# Fitting a helical minibinder to a ketosteroid isomerase-like protein

A surface that mixes aromatic rings, exposed backbone and charges of both signs poses a difficult chemical problem. A binder has to cover the nonpolar parts without stranding polar groups away from water, and it has to do so with side chains that fit the available space. The target here, a ketosteroid isomerase-like protein, presented such a surface to a 90-residue minibinder. All structures and binding effects described here were computed, not measured in a laboratory.

Target sequence: MATATMQTDVSKDQAEVLAVIDQLRKTNHDKDAAGFAALFAADAADYNLAPPLSHLGIDRREKQAWFDSWDGPVEVEAHDFEVTVSGDVAFCHGFMHMKATAKAGARLVSFWMRSTLHLKREAGQWRITHSHTSVPFYMDGSLRPAFDLQP

Starting binder sequence: GLSRAERRAELKAAVREALAIEDRDEQTEALRAVLDEISPFFDPENPDDVEFLREVQAILMGYIRENGLYGTELYYSIYFFFLFMFAEVR

This is the structural model for those sequences.
Amino acid sequence: MATATMQTDVSKDQAEVLAVIDQLRKTNHDKDAAGFAALFAADAADYNLAPPLSHLGIDRREKQAWFDSWDGPVEVEAHDFEVTVSGDVAFCHGFMHMKATAKAGARLVSFWMRSTLHLKREAGQWRITHSHTSVPFYMDGSLRPAFDLQP
Amino acid sequence: GLSRAERRAELKAAVREALAIEDRDEQTEALRAVLDEISPFFDPENPDDVEFLREVQAILMGYIRENGLYGTELYYSIYFFFLFMFAEVR
């Protein structure tokens, strides 16, 4: 429970993890596939929205191809992230709001995802070791993804 | 002008014509142009339009599979186009 009259203590380690999360936003905005990949461990387990079921590491060529499919910046903002740090390991979860214009169909998309990140610090550098992003789907006859939900 | 059925047939033919282009960059641009025509035409409340969209998706995803184009810009363009178009179908 937070109030407007008290500033909560934020550990330096939590601030460093939040800075990595902000670099996810910045590298997506700038369509910087190399900078994006550098935030991840080389063997990070990446569970993303699109097939396949999982990736090991971030493929820079595929990430750049993904960026090239969007017109203009890709806005991915972290919201309501809760960060836990213990020594050189961290985990967090929250929501990501994606907003971007797809080149195909010239379609502006805006939707919310759930996100979980695991991080490890090695030689003073925090890197993402696991990223899990999901959108629910409706368990009615449509089985459509629930892009219309908001936190 | 054209009936909705005639327009669907015209758009599907345009998809197949774009796929016949040998140069990958020109093919990608041509396919995007066709998808740009499909987007404003598509009515998610029209069952014949929904069936049409599934048919176009099957053509394009089949092409991606048969030509090993997973992870390319063309693949992601197609994937996200249909993902978001179908998300509006109730």

In the starting model, binder helix 4 lay across the target's Ala50, Pro51, Trp66, Trp70, Phe111 and Phe147, while binder helix 2 met the target loop from Lys103 to Gly105. Each step made one or two swaps in the reference, meaning the best design so far, and was judged against it.

## The aromatic face and its surroundings

In step 1, the S77N/Y79R variant was predicted to bind less strongly than the starting design, which remained the reference. Binder Tyr79 had rested against target Ala50 and Pro51, whereas arginine only grazed them. The binder's new Asn77 made closer contact with target Ala104, but its Asp36 and Tyr70 lost packing. A flexible, charged chain may have been a poor substitute for a flat ring beside proline, although either swap could have contributed.

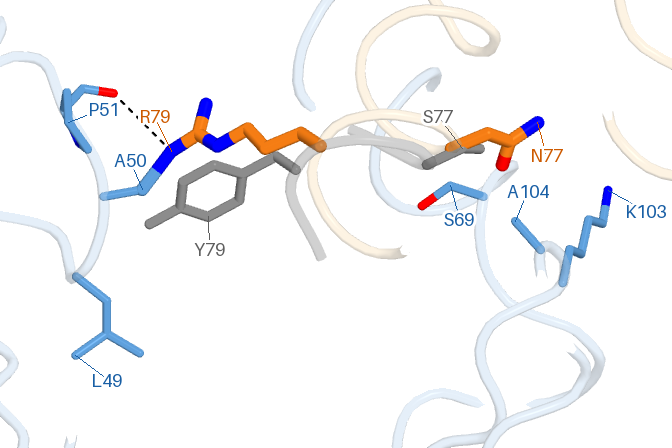
The Y79R and S77N swaps beside target Leu49, Ala50, Pro51, Ser69, Lys103 and Ala104, with old side chains in gray, new ones in orange and target residues in blue. Throughout, dashed lines are the polar contacts of just the one model drawn; a bond that most other predictions lack is treated as absent in the text.

After F80Y in step 2, the binder was predicted to hold the target more tightly than the reference did. Binder Tyr80 kept the ring's packing against target Trp66 and Trp70 and added a hydrogen bond to Trp66. Nearby, binder Tyr75 and Tyr79 gained hydrogen bonds to the target backbone at Pro51 and Leu49, respectively, while binder Tyr70 lost its own and helix 2 gave up some packing. The added hydroxyl appeared to supply a polar partner without spoiling the aromatic fit. F80Y was carried forward.

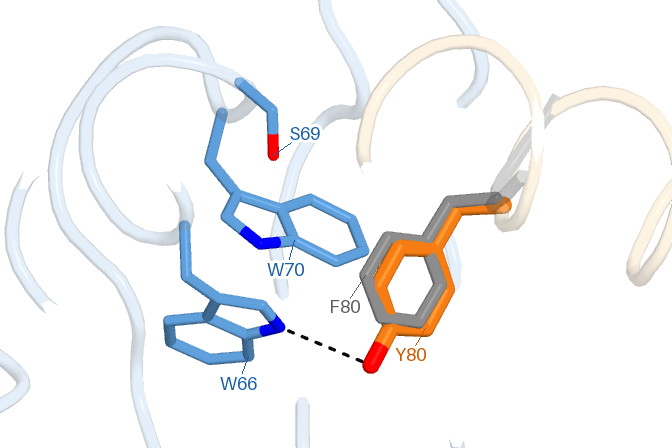
The F80Y swap with target Trp66, Ser69 and Trp70.

The computed binding call for Y79I/E88H, in step 3, was a large loss. Isoleucine at binder position 79 gave up both the hydrogen bond to target Leu49 and the packing against Ala50 and Pro51. Binder Glu88 had formed a salt bridge with target Arg107, but histidine, which is mostly neutral, found no lasting partner. Separate attachment points had disappeared together, so their shares of the loss were unknown.

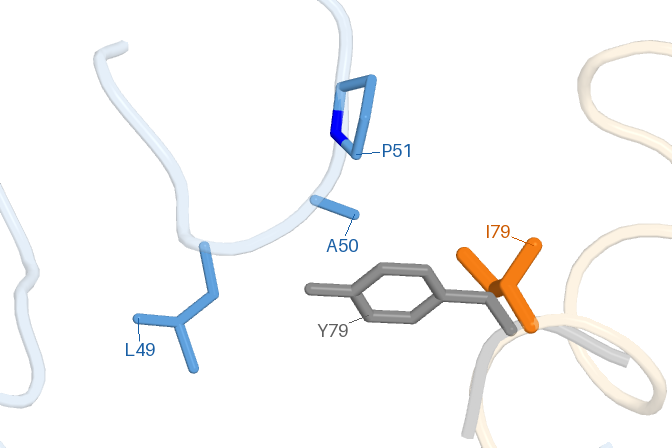
The Y79I swap with target Leu49, Ala50 and Pro51.

What L35Y/T72M did in step 4 was sharply reduce predicted binding. Binder Tyr35 settled against target Ala104, which leucine had only brushed, and binder Met72 remained as marginal to target Ala65 as threonine had been. These contacts did not explain the result.

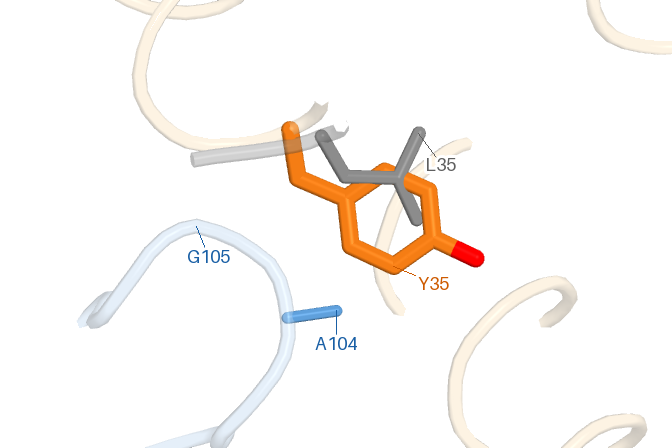
The L35Y swap with target Ala104 and Gly105.

Step 5 examined L83W, and the predicted result was a loss relative to the reference. Binder Leu83 had leaned on target Phe147, and tryptophan extended that contact to Leu49, Phe111 and Pro145. Binder Ser39 gained contacts, including a hydrogen bond to target Arg107, while binder Phe84 lost its packing against that arginine. The bulky indole may have disturbed its neighbours, offsetting the extra surface it covered.

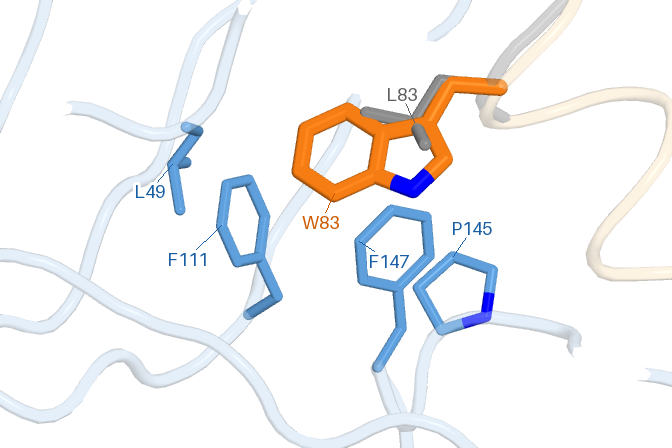
The L83W swap with target Leu49, Phe111, Pro145 and Phe147.

For Y76W, in step 6, the call was that predicted binding went down. Binder Trp76 retained tyrosine's contacts with target Ala65 and Trp66 and also reached Ala50 and Glu62. However, binder Tyr75 and Tyr79 lost their hydrogen bonds to the target backbone, and Tyr79 no longer lay against target Pro51. The larger ring seemed to gain its contacts at the expense of better ones nearby.

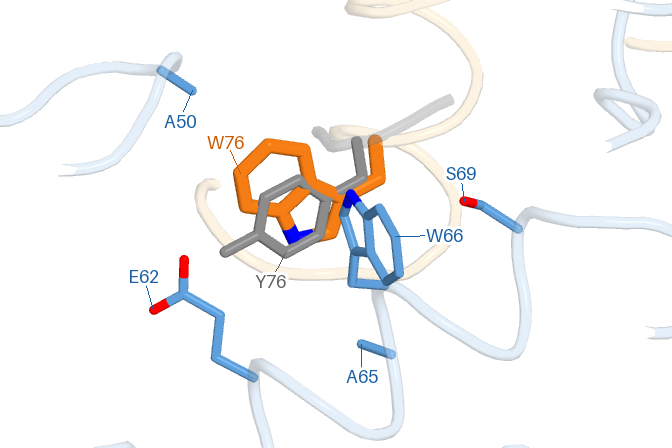
The Y76W swap with target Ala50, Glu62, Ala65, Trp66 and Ser69.

## The charged flanks and the patch between them

In step 7, the E73Q/E88R variant was expected to bind far less strongly. Binder Gln73 removed a negative charge near target Asp68 and formed a hydrogen bond to its backbone, but sacrificed the salt bridge with target Lys103. Binder Arg88 placed a positive charge beside target Arg107, replacing another salt bridge, and binder Phe84 again lost contact with Arg107. Turning attraction into repulsion was a plausible cause, though neither swap was tested alone.

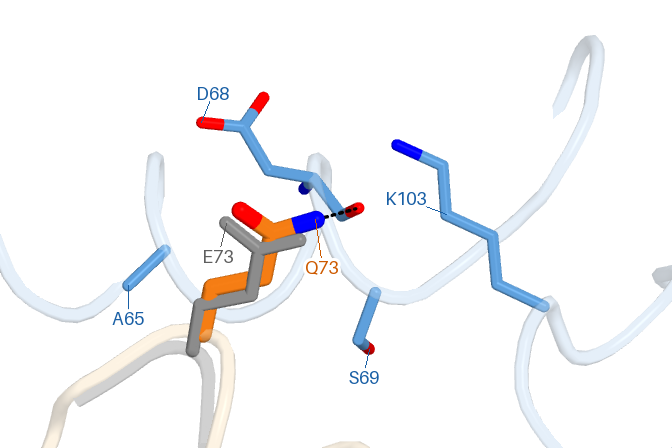
The E73Q swap with target Ala65, Asp68, Ser69 and Lys103.

After Y76W/L83Y in step 8, the modelled binder held on much more loosely than the reference did. Binder Tyr76 had met target Ala65 and Trp66, and binder Leu83 had met target Phe147. The variant could not be placed reliably on the target, so its new contacts were unknown. Enlarging either position had already been unfavorable, which suggested crowding.

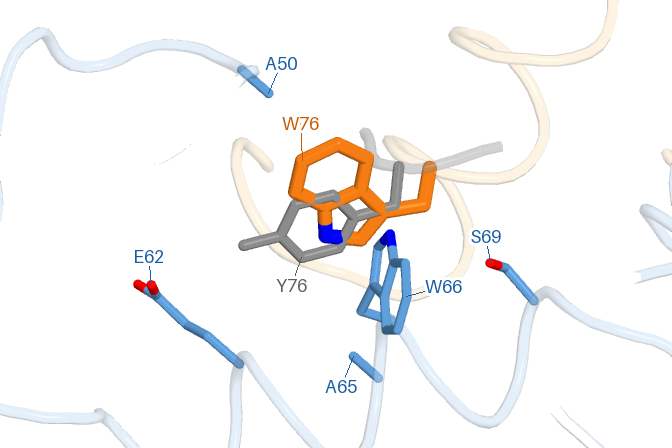
The Y76W swap among target Ala50, Glu62, Ala65, Trp66 and Ser69.

The computed binding call for L31V/R32N, in step 9, was a gain. Binder Arg32 had lain against target Lys103 and Ala104, bringing positive charges close together. Neutral asparagine kept the Ala104 contact without that conflict. Binder Leu35 also regained its packing against target Ala104, and binder Asp36 added a hydrogen bond to the backbone of target Ala106. Relief of repulsion was a likely explanation, although binder position 31, which had no stable target contact before or after, could have acted indirectly. Both swaps joined F80Y in the reference.

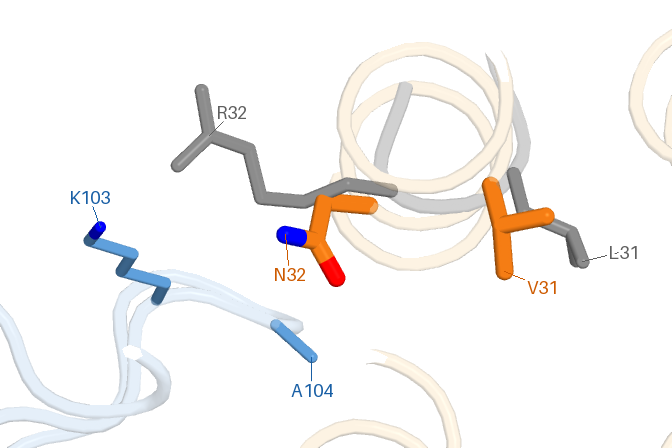
The R32N and L31V swaps with target Lys103 and Ala104.

The predicted effect of L83K/E88Q, in step 10, was to reduce binding greatly. No trustworthy bound arrangement emerged, leaving only the old contacts to interpret. Binder Leu83 had covered target Pro145 and Phe147, a nonpolar patch presumably ill suited to lysine. Neutral glutamine, for its part, could not reproduce the salt bridge from binder Glu88 to target Arg107.

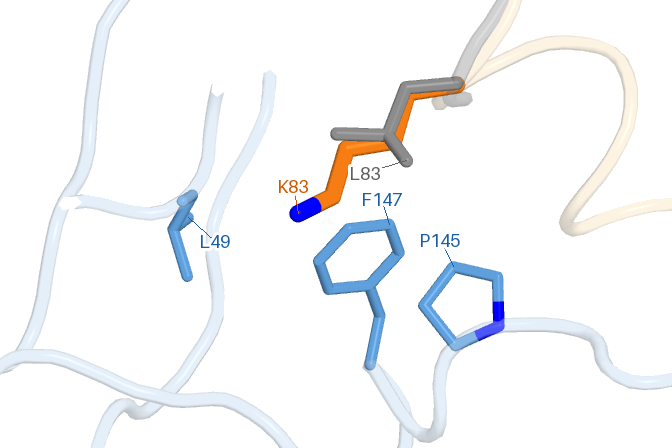
The L83K swap with target Leu49, Pro145 and Phe147, showing the variant laid onto the earlier design's pose.

## The target's loops and adjoining helix

Step 11 examined D36T/Y75F, and the predicted result was a gain over the reference. Binder Asp36 had formed hydrogen bonds to the target backbone at Gly105 and Ala106, whereas threonine bonded at Lys103 and Gly105 and still nestled against the glycine. A hydroxyl can both donate and accept hydrogen bonds and is easier to remove from water than a carboxylate, which may have suited this loop. Binder position 75 made only glancing contact before and after, but its contribution could not be excluded. Both swaps were carried forward.

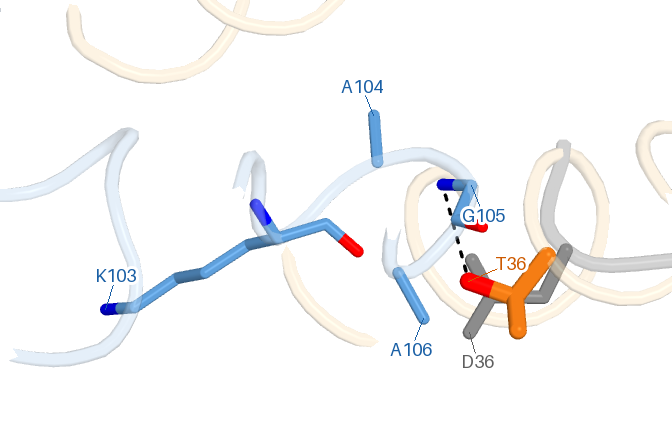
The D36T swap with target Lys103, Ala104, Gly105 and Ala106.

For V89D, in step 12, the call was that predicted binding stayed flat. Binder Val89 had scarcely reached target Arg144. Aspartate formed a salt bridge with it, while binder Arg90 lost both its packing and its like-charge encounter there. An ion pair at a probably mobile, solvent-exposed chain end may have been worth little, and the swap was not kept.

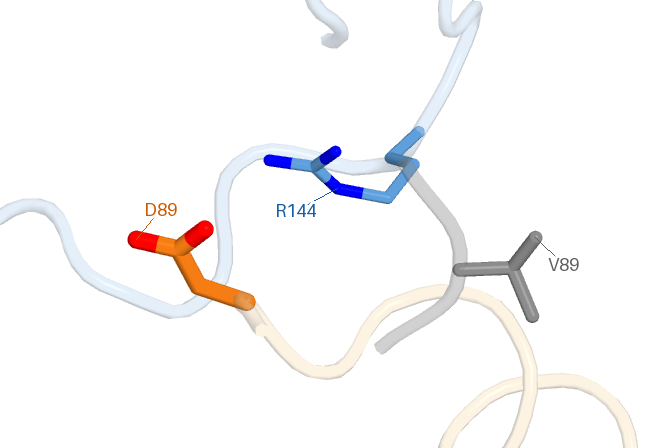
The V89D swap with target Arg144, showing the old binder laid onto the new pose.

In step 13, the Y76F variant was predicted to bind about as strongly as the reference. Binder Phe76 preserved the packing against target Ala65 and Trp66 and also met Glu62. Taken with Y76W, this suggested that ring size mattered more here than the hydroxyl. The reference retained tyrosine.

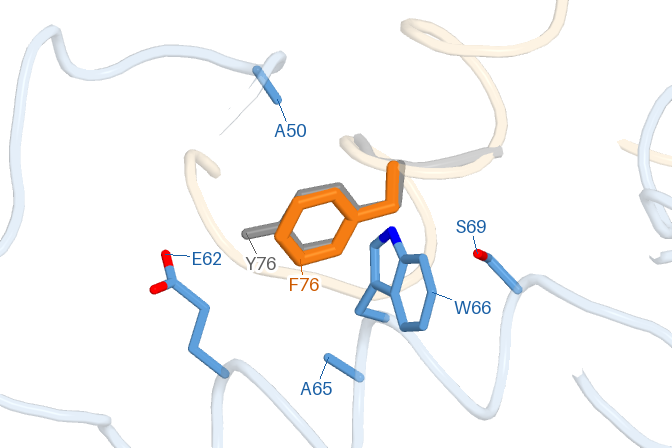
The Y76F swap with target Ala50, Glu62, Ala65, Trp66 and Ser69.

After Y79F/F81H in step 14, the binder's computed hold was far looser than that of the reference. Lacking a hydroxyl, binder Phe79 lost the hydrogen bond to target Leu49 and merely skimmed Ala50 and Pro51. Binder His81 kept phenylalanine's contact with target Ala104 but not Gly105, and binder Asn32 and Leu35 lost their packing against the same loop. The hydroxyl may have held the ring at position 79 in place, but the more polar histidine could also have been costly.

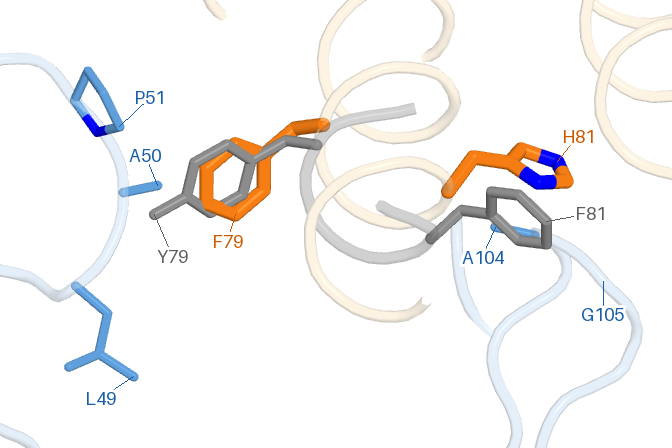
The Y79F and F81H swaps with target Leu49, Ala50, Pro51, Ala104 and Gly105.

The computed binding call for S77M, in step 15, was a loss. Binder Ser77 had made only faint contact with target Ser69 and Ala104, whereas methionine pressed against Ala104. Binder Asn32 exchanged its packing there for a backbone hydrogen bond, and binder Thr36 lost its bond to target Lys103. The longer side chain perhaps intruded on the fit between helix 2 and the loop, a reading also compatible with S77N in step 1.

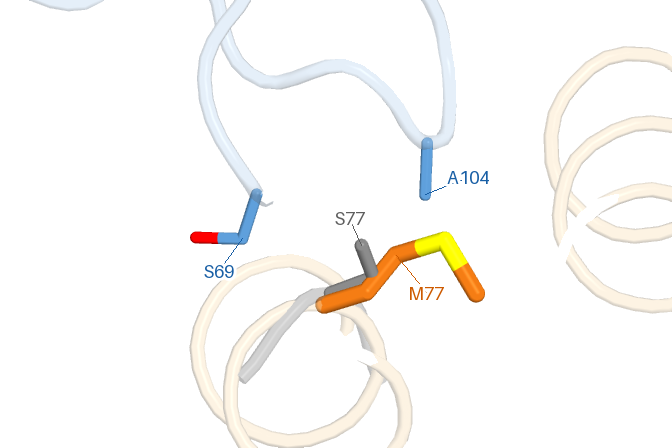
The S77M swap with target Ser69 and Ala104.

## The interface as a whole

The best design was the reference established in step 11. It carried L31V/R32N/D36T/Y75F/F80Y, was predicted to bind far better than the starting design, and had a confidently modelled interface.

Final binder sequence: GLSRAERRAELKAAVREALAIEDRDEQTEAVNAVLTEISPFFDPENPDDVEFLREVQAILMGYIRENGLYGTELFYSIYYFFLFMFAEVR

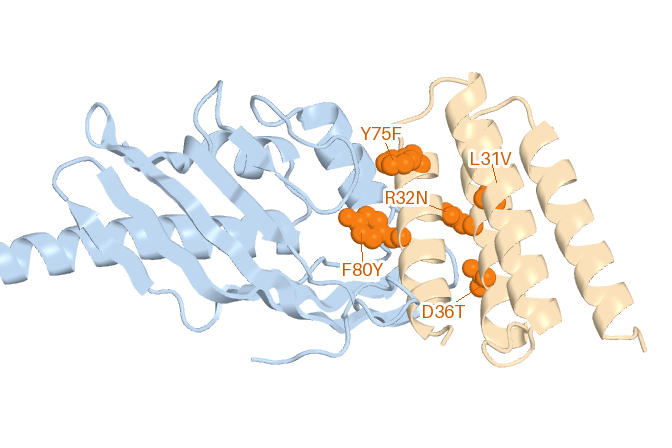
The whole final complex, with the target in pale blue, the binder in pale orange and side chains that differ from the start as orange spheres.

The predictions favored a closely fitted, largely aromatic face on binder helix 4. Tyrosine at position 80 had the clearest support, combining packing against target Trp66 and Trp70 with a hydrogen bond. Binder position 76 accepted tyrosine or phenylalanine, and position 83 did best with leucine against target Pro145 and Phe147. Paired swaps pointed, less directly, to keeping binder Tyr79 beside target Leu49 to Pro51, Phe81 beside target Ala104, and Glu73 and Glu88 opposite target Lys103 and Arg107. Binder Phe84 also sat in the nonpolar interface but was never varied.

On binder helix 2, the predictions favored compact, neutral polar residues, Asn32 and Thr36, against the target's Lys103 loop, although each arrived with a companion swap. They disfavored tryptophan at binder positions 76 and 83, a longer side chain at 77, and combinations that removed the salt bridges or put charge on the nonpolar patch. Extra contact did not by itself improve predicted binding, and the models favored side chains that matched the local chemistry while leaving room for their neighbours.